# Nanobody substitutions against a Kocuria IclR family regulator

The starting design was a 112-residue nanobody set against helices and a strand of its target, an IclR family transcriptional regulator from Kocuria. All structures and binding effects here are a model's predictions, presumably reasonable guesses but not measurements.

Target sequence: MQNQDLERKPAYSLQSVDNVLRLLQMLRDSGGVRLKDVAQELGVAPSTAHRLLSMLVYRGFAVQDDSRRYLAGPGLGVSVPETGSHSRLRALVQPYLELLSERTHETTNLMVRVGTTVRFLSSVEGAGLLKVGDRRGAVLPAAATSAGKILLSYLSEEDLVRLYRTSSARTVGEYLDEADFRSFVRSLAMIRSVGLAFNREEAERGVSAVACAVRDPQGRALAALSVSVPAQRGAVIEDPSVVRALREVCREIEGEIAAELESGEPRRDGR

Starting design: EVQLVESGGGLVQAGGSLRLSCVASGITFSMPMMAWYRQPPGNERDWVATILLSQQYYADSVKGRFTVSRDNAKNTLYLQMNSLEPEDTATYYCWDDSRKIWGQGTLVTVSS

Computed backbone of the complex, before any changes:
């Protein structure tokens, strides 16, 4: 067989365009890539890989996380493959999400922060006809979501400067000038002390939410749980029974995480 | 339209007490999350205390000395400040978290 014309490279291909399209495929198909691996996979110099990734970050197709990995950004519009640690966390938390949704009758979510974004690892839809839908795989700005706000509140000011006061932040449209940044840091101090964050249609019109963090024994925020409601039921996120249920569930999960680490036992499904 | 007006600030000697009030006008419905902030001279505005529903939260620097409370019938948030120290000198601001609005501030000066 002479060739496979359906898969042949176009006769007038542009190498830089082909490289960026292949990089987009890598971001779609993996839980994240590092600069070195991109350079190796594409067969380009590290400086070339950096320029490609910088353009993808600039246009919102990629984000860089705290460990210098690049993940699919909001502009790519696809579900991000789950990492192994996120898969174990989701398995541990899932029964608690279901319990919380049953008790509140609302949609509940497990979310993690990646750079200036949050990602939904899991959702359990509420019972009513009017409800917030399943958001697994969605990516939203962290500063605008209840989950993002509570997760950011556990970061040092140095980390917040790196996320919001740099050229990278300008590139992704998340840069905060000095006044806005100081205001933002002040709000996070209250949020950390209270242990809850609220979002009243700030990330998405028609959606309000309240979130609480799940932390490891060292106090690092691993994830957030949220209760999200249609704005027509916005008062629900401030309902004492909902707030109490959310806090209790988060504490129980933290207790299970601590027990697993202390015992050294493998995590069980459904715990 | 909701407006927040603080009052009760003034000059007090160290070890003394003051009670601040923040009256919400224009709307009388629920204020589930309200807070006090303060801005020391030449510094940024810092969080002091929050009341969320029936629970109170405090910055470490004021725990045990300050008490936040509210009277829903009067739409008023209070800050009782006891055992005042010169470091408590600041303009104190009321914050409504649900509506994202600030009051105008009331000055507290604690002399040594």
């Amino acid at each position: 067989m002479q060739n496979q014309d359906l898969e042949r490279k176009p006769a007038y291909s542009l190498q830089s365009v082909d490289n960026v399209l292949r990089l987009l495929q890598m971001l779609r198909d993996s839980g994240g890539v590092r600069l070195k691996d991109v350079a190796q996979e594409l067969g380009v110099a590290p400086s070339t890989a950096h320029r490609l990734l910088s353009m993808l970050v600039y246009r919102g197709f990629a984000v860089q996380d705290d460990s210098r990995r690049y993940l699919a950004g909001p502009g790519l519009g696809v579900s991000v493959p789950e990492t192994g640690s996120h898969s174990r966390l989701r398995a541990l938390v899932q029964p608690y999400l279901e319990l919380l949704s049953e008790r509140t009758h609302e949609t509940t979510n497990l979310m993690v922060r990646v750079g200036t974004t949050v990602r939904f690892l899991s959702s359990v839809e509420g019972a009513g006809l009017l409800k917030v839908g399943d958001r697994r795989g969605a990516v939203l700005p962290a500063a605008a979501t209840s989950a993002g706000k509570i997760l950011l509140s556990y970061l040092s000011e140095e980390d917040l400067v790196r996320l919001y006061r740099t050229s990278s932040a300008r590139t992704v449209g998340e840069y905060l000038d000095e006044a806005d940044f100081r205001s933002f840091v002040r709000s996070l101090a209250m949020i950390r002390s209270v242990g809850l964050a609220f979002n009243r249609e700030e990330a998405e019109r028609g959606v309000s939410a309240v979130a609480c963090a799940v932390r490891d024994p060292q106090g690092r925020a691993l994830a957030a749980l949220s209760v999200s409601v249609p704005a027509q039921r916005g008062a629900v996120i401030e309902d004492p029974s909902v707030v109490r249920a959310l806090r209790e569930v988060c504490r129980e999960i933290e207790g299970e995480i601590a027990a697993e680490l202390e015992s050294g036992e493998p995590r069980r499904d459904g715990r | 339209e909701v407006q927040l007006v603080e009052s009760g600030g003034g000059l007090v000697q160290a070890g003394g007490s003051l009670r601040l009030s923040c009256v919400a006008s224009g709307i009388t419905f629920s204020m589930p999350m309200m807070a006090w902030y303060r801005q020391p001279p030449g510094n940024e505005r810092d969080w002091v205390a929050t009341i969320l529903l029936s629970q109170q939260y405090y910055a470490d620097s004021v725990k045990g000395r300050f008490t936040v409370s509210r009277d829903n019938a009067k739409n008023t948030l209070y800050l009782q400040m006891n055992s005042l120290e010169p470091e408590d000198t600041a303009t104190y601001y009321c914050w409504d978290d649900s509506r994202k609005i600030w009051g105008q501030g009331t000055l507290v000066t604690v002399s040594s």

Numbering is sequential along each chain, with no antibody scheme, and every residue numbered above 112 is the target's.

The binder's Met33, Trp47, Thr50 and Tyr57 covered a largely hydrophobic target patch formed by Met190, Ser193, Val194 and Phe198. Framework residues Glu44 and Arg45 met the target's Arg186, while Leu53 in CDR2 rested on Pro240 and Val243. In CDR3, Asp97 paired with the target's Arg200, and Ser98 hydrogen-bonded to Glu238. This design was the first running best.

## 1. Position 97

The first candidate had asparagine in place of Asp97, the salt-bridge partner of the target's Arg200. It was predicted to associate less readily than the running best, and it had no reliable pose. Removing the acid may have left the binder's Lys100 uncompensated beside the target's positive Lys149 and Arg200.

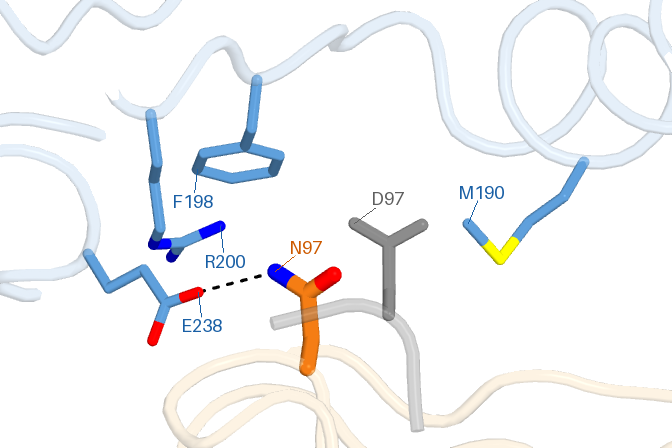
Asparagine in place of Asp97 near Met190, Phe198, Arg200 and Glu238, with the old side chain gray, the new one orange and target residues blue. The close-ups each come from a single predicted structure, whose polar contacts are dashed; the description keeps to bonds found in a majority of the models.

## 2. Positions 35, 52, 53 and 97

Leucine went in place of Ala35, serine of Leu52, valine of Leu53 and phenylalanine of Asp97. The first two had only grazed the target, Leu53 had covered Pro240 and Val243, and Asp97 had paired with Arg200. The result was a far looser predicted binder, with no settled placement. Phenylalanine cannot form the salt bridge, but no single substitution could be blamed.

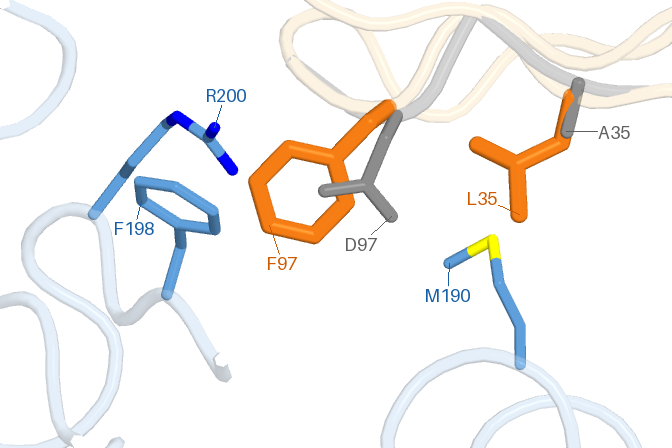
Phenylalanine at 97 and leucine at 35, overlaid on the earlier pose near Met190, Phe198 and Arg200.

## 3. Position 53

Histidine went in place of Leu53, which had lain against the target's Pro240 and Val243. Judged against the running best, it conferred greatly improved predicted binding and was carried forward. His53 still rested on Pro240 and added a hydrogen bond to the backbone of Glu238. The ring probably suited this spot because it can both lie against proline and make a polar bond, which leucine's side chain cannot.

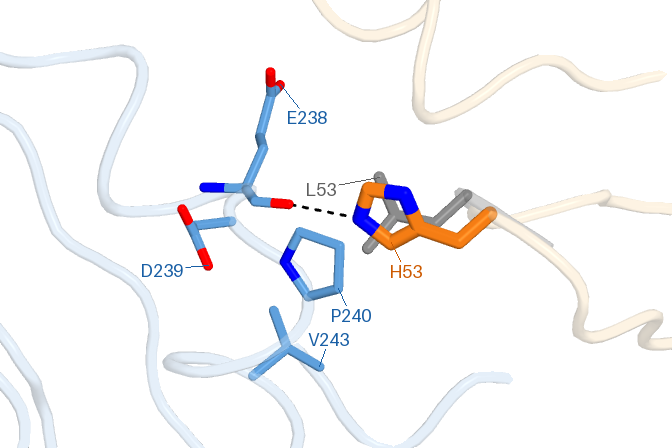
Histidine in place of Leu53, beside Glu238, Asp239, Pro240 and Val243.

## 4. Positions 33, 52, 57 and 98

This candidate had glycine in place of Met33, valine of Leu52, glutamine of Tyr57 and proline of Ser98. Met33 had covered the target's Met190 and Phe198, Leu52 had made glancing contacts, and Tyr57 and Ser98 had hydrogen-bonded to Arg247 and Glu238 respectively. The computed verdict was sharply reduced binding, and the pose was uncertain. Stripping away hydrophobic bulk and two hydroxyls together was plausibly too much.

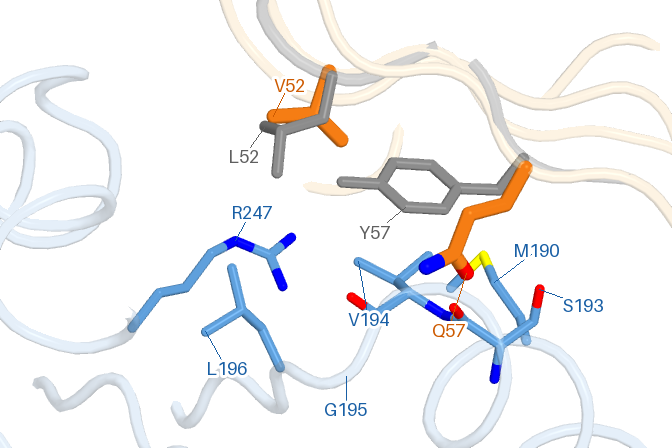
Glutamine at 57 and valine at 52, overlaid on the earlier pose near Val194, Leu196 and Arg247.

## 5. Positions 35, 53, 57 and 58

Tyrosine went in place of Ala35, arginine of His53, asparagine of Tyr57 and glutamate of Tyr58. Ala35 and Tyr58 had brushed the target's Met190 and Ser193, while His53 and Tyr57 had each supplied packing and a hydrogen bond. The set greatly weakened predicted binding, and no convincing complex emerged. Losing both rings was one possible cause, and crowding at 35 another.

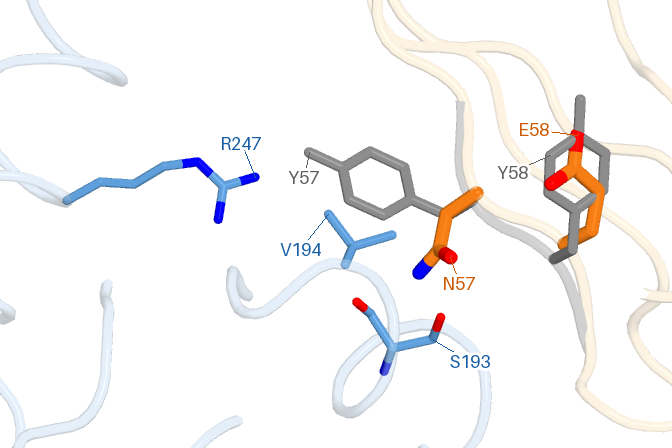
Asparagine at 57 and glutamate at 58, overlaid on the earlier pose near Ser193, Val194 and Arg247.

## 6. Position 52

Methionine went in place of Leu52, which had lightly touched the target's Val194, Leu196 and Arg247. The variant was expected to associate less readily than the running best. Met52 nestled against Leu196, Phe198 and Val243, but the binder's Glu44 and Asp46 both lost contact with Arg186. The longer side chain may have tilted the nanobody, gaining local packing at the framework's expense.

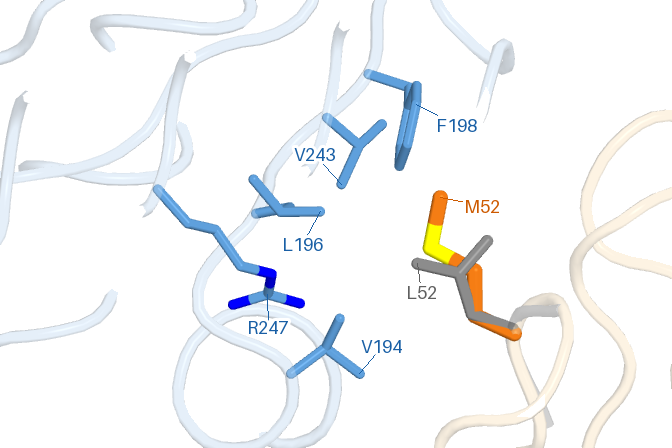
Methionine in place of Leu52, among Val194, Leu196, Phe198, Val243 and Arg247.

## 7. Positions 32, 50, 53 and 57

This candidate had valine in place of Pro32, isoleucine of Thr50, threonine of His53 and glycine of Tyr57. Pro32 had lain against the target's Glu238 and Thr50 against Met190 and Val194, while His53 and Tyr57 had bonded to Glu238 and Arg247. It was modelled as a much looser binder. Val32 and Ile50 kept the old contacts, but both hydrogen bonds vanished and Gly57 scarcely reached the helix. Those losses probably mattered, though contacts shifted elsewhere too.

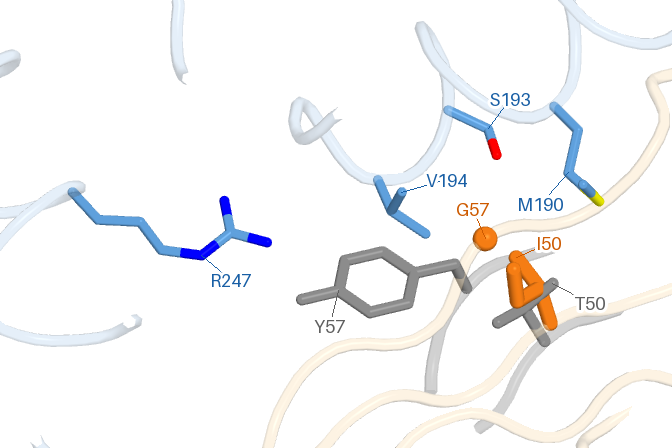
Isoleucine at 50 and glycine at 57, near Met190, Ser193, Val194 and Arg247.

## 8. Positions 50, 57, 97 and 100

Leucine went in place of both Thr50 and Tyr57, serine of Asp97 and valine of Lys100. The first two had shared the target's Val194, and the others had sat by Arg200, one attracted and one repelled. Against the running best, predicted binding was greatly diminished, with no dependable pose. Any relief from removing the lysine was presumably outweighed by the other changes.

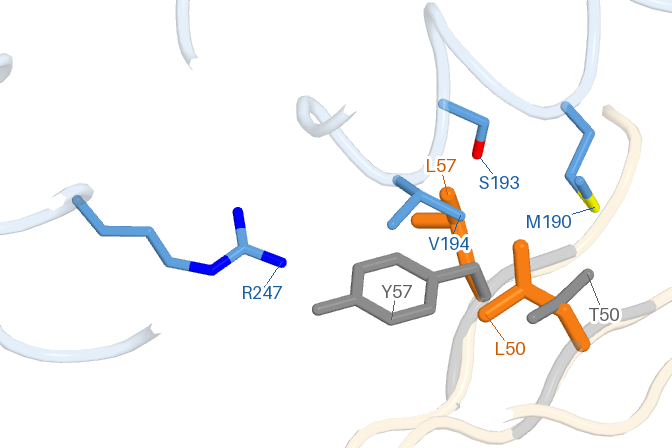
Leucines at 50 and 57, overlaid on the earlier pose near Met190, Ser193, Val194 and Arg247.

## 9. Positions 32, 33, 35 and 97

Serine went in place of both Pro32 and Ala35, glutamine of Met33 and asparagine of Asp97. The three CDR1 residues had between them touched the target's Glu238, Met190 and Phe198, and Asp97 had held Arg200. The predicted verdict was much reduced binding, and the binder could not be placed with confidence. A more polar CDR1 may have matched the hydrophobic patch poorly.

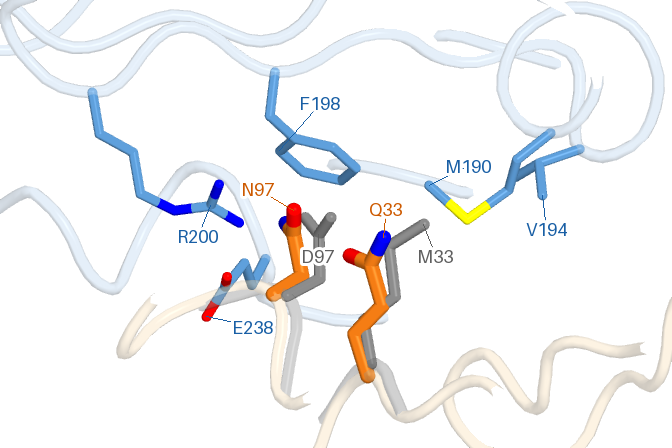
Glutamine at 33 and asparagine at 97, overlaid on the earlier pose near Met190, Phe198 and Arg200.

## 10. Position 97

Histidine went in place of Asp97, which had held the target's Arg200 by a salt bridge and a backbone hydrogen bond. It weakened computed binding severely. His97 leaned on Phe198 and made neither bond, and a new salt bridge from the binder's Lys100 to Glu202 did not make up the loss. The bulkier ring probably displaced the loop from Arg200.

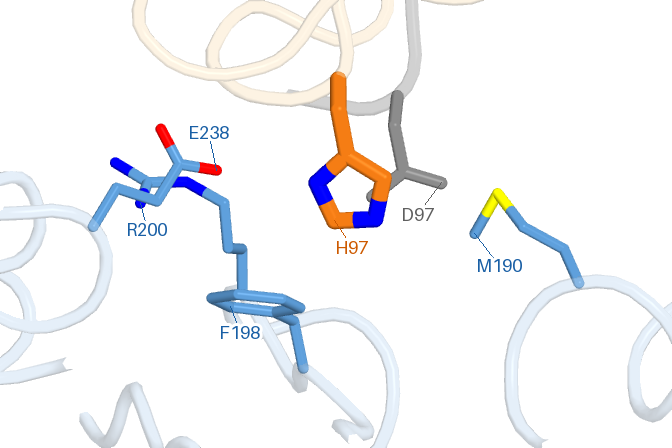
Histidine in place of Asp97, near Met190, Phe198, Arg200 and Glu238.

## 11. Position 57

Serine went in place of Tyr57, which had covered the target's Ser193 and Val194 and bonded to Arg247. The candidate was predicted to associate less readily. Ser57 still touched the first two and hydrogen-bonded to the Ser193 backbone, but the Arg247 bond went, as did the contact between the binder's Thr50 and Met190. Serine was probably too short to span the two helices.

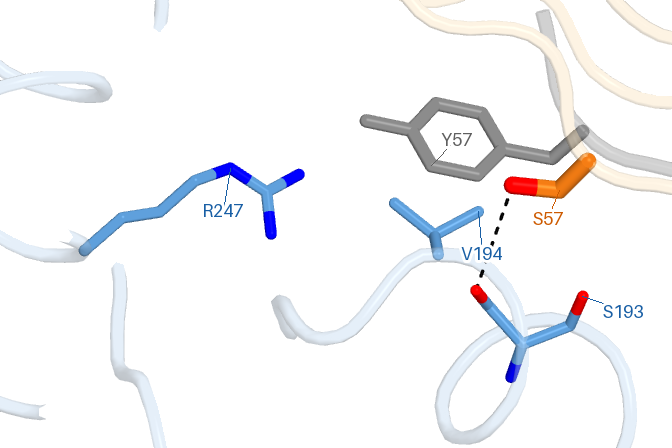
Serine in place of Tyr57, near Ser193, Val194 and Arg247.

## 12. Positions 52, 53, 97 and 98

This candidate had glycine in place of Leu52, leucine of His53, asparagine of Asp97 and histidine of Ser98. Leu52 had skimmed the target, Asp97 had held Arg200, and His53 and Ser98 had both bonded to Glu238. It was a far looser binder in the prediction and lacked a clear pose. Disturbing both links to Glu238 likely contributed.

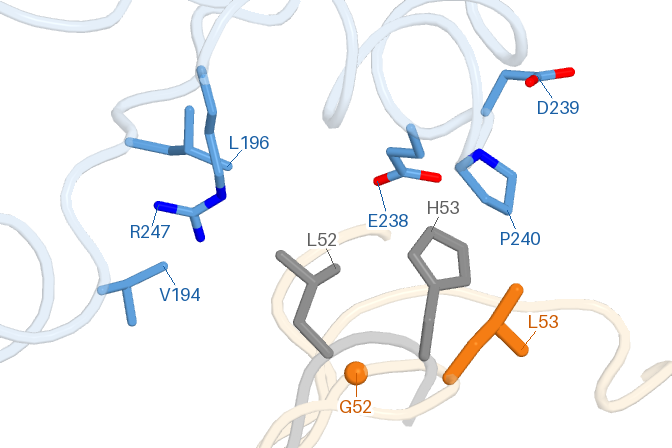
Leucine at 53 and glycine at 52, overlaid on the earlier pose near Leu196, Glu238 and Pro240.

## 13. Position 56

Threonine went in place of Gln56, which had no lasting contact with the target. It conferred essentially no change in predicted binding and was not adopted. Thr56 also stayed clear of the target, which probably explained the tolerance, although the binder's Arg45 gained a backbone hydrogen bond with Arg186.

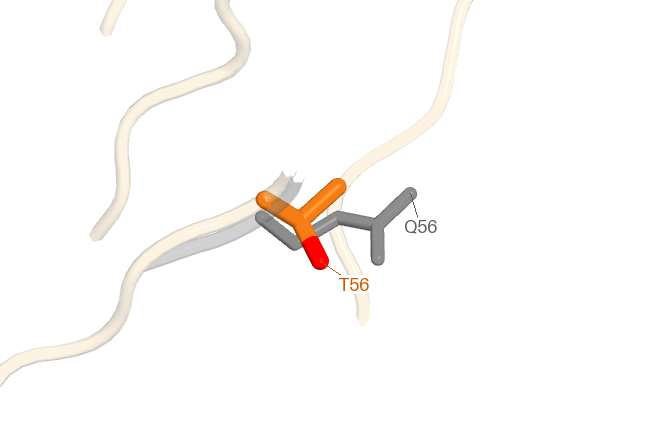
Threonine in place of Gln56, with no target residue close enough to draw.

## 14. Positions 31, 56, 97 and 100

Glutamate went in place of Met31, threonine of Gln56, and asparagine of both Asp97 and Lys100. Met31 and Gln56 had made no consistent contact, Asp97 had held the target's Arg200, and Lys100 had sat near that same positive charge. The computed verdict was improved binding, and all four were carried forward.

Asn97 kept the backbone bond with Arg200 and added a hydrogen bond to Glu238. Glu31 grazed Glu238, while Thr56 and Asn100 stayed clear. Elsewhere in the binder, Met33 gained a backbone bond with Glu238, His53 reached Val243 and Trp95 met Met190, though Pro32 left Glu238. Asn97 alone had fared worse in the starting design, so context mattered. Removing Lys100 may have made the acid dispensable, but that pairing was never isolated.

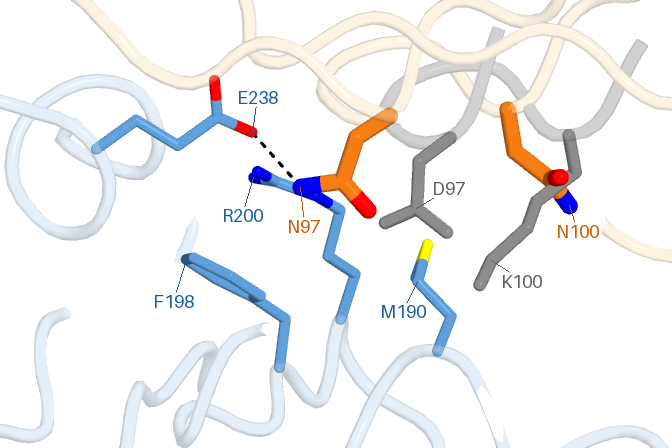
Asparagines in place of Asp97 and Lys100, near Met190, Phe198, Arg200 and Glu238.

## 15. Position 57

Leucine went in place of Tyr57, which still lay on the target's Ser193 and Val194 and bonded to Arg247. It greatly weakened predicted binding and left the pose in doubt. Hydrophobicity alone was apparently insufficient here, since leucine lacks both the flat ring and the hydroxyl.

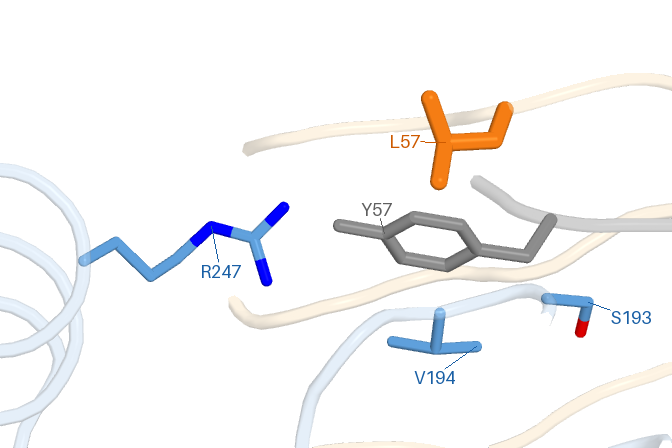
Leucine in place of Tyr57, near Ser193, Val194 and Arg247.

## 16. Position 55

Glutamate went in place of Gln55, which had made no persistent contact. The variant was expected to associate about as readily as the running best and was not kept. Glu55 formed a salt bridge with the target's Arg247, and the binder's Glu44 formed another with Arg186, while His53 lost Val243. If exposed to water, such charge pairs may have added little.

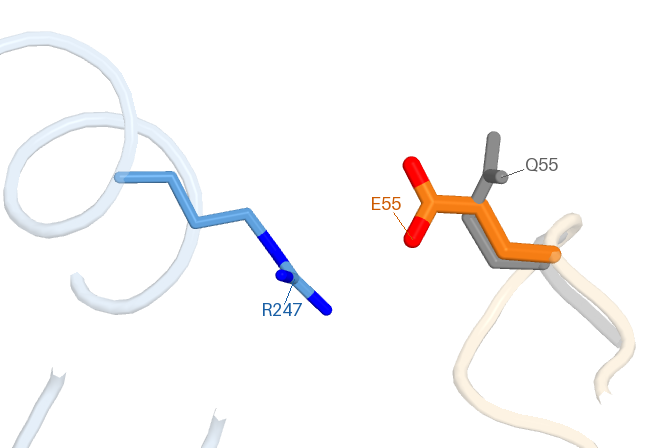
Glutamate in place of Gln55, beside Arg247.

## 17. Positions 31, 53, 97 and 100

Methionine went in place of Glu31, leucine of His53, aspartate of Asn97 and lysine of Asn100, restoring the starting design except for Thr56. Glu31 had brushed the target's Glu238, His53 and Asn97 had bonded to it, and Asn100 had been free. The result was a far looser predicted binder. The Arg200 salt bridge returned, but so did the repulsion at Lys100, and positions 33, 53 and 97 all lost their bonds to Glu238. Together these probably explained the drop.

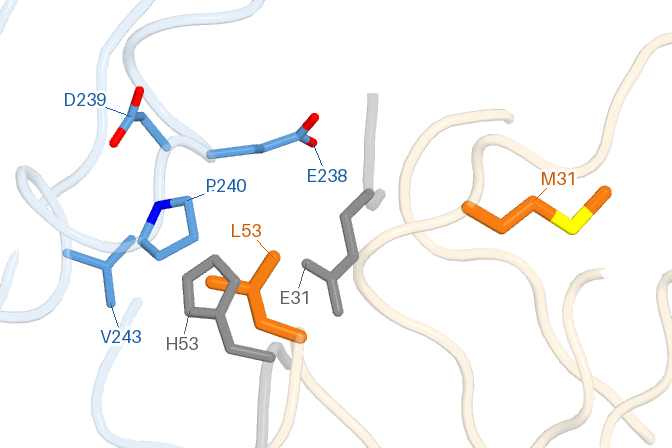
Leucine at 53 and methionine at 31, with Glu238, Asp239, Pro240 and Val243.

## What this target wants from a binder

Candidate 14 was the overall best, carrying Glu31, His53, Thr56, Asn97 and Asn100. It was predicted to bind far better than the starting design, with a confidently modelled interface.

Final design: EVQLVESGGGLVQAGGSLRLSCVASGITFSEPMMAWYRQPPGNERDWVATILHSQTYYADSVKGRFTVSRDNAKNTLYLQMNSLEPEDTATYYCWDNSRNIWGQGTLVTVSS

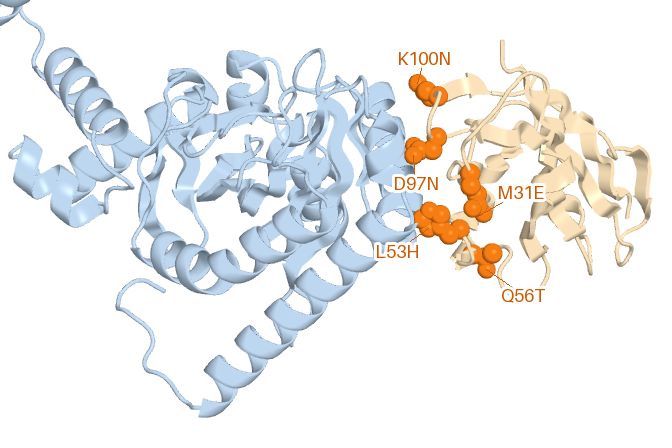
The final complex, with the target pale blue, the binder pale orange and side chains that differ from the start as orange spheres.

The predictions favored hydrophobic cover over the target's Met190, Val194 and Phe198, supplied by the binder's Met33, Trp47, Thr50 and Trp95, with framework acids Glu44 and Asp46 beside Arg186. They also favored hydrogen bonds around the target's Glu238, from His53, Asn97, Ser98 and the Met33 backbone.

The clearest preferences were histidine at 53, packing on Pro240 while making a polar bond, and tyrosine at 57, spanning Val194 and Arg247. Position 97 suited a compact polar residue that kept hold of Arg200: aspartate alongside Lys100, or asparagine in the design with a neutral residue at 100. Positions 55 and 56 tolerated the substitutions tried.

The predictions argued against serine or leucine at 57, histidine at 97, methionine at 52 and, less certainly, positive charge near the target's Arg200. Extra contacts did not help when they came at the cost of established ones.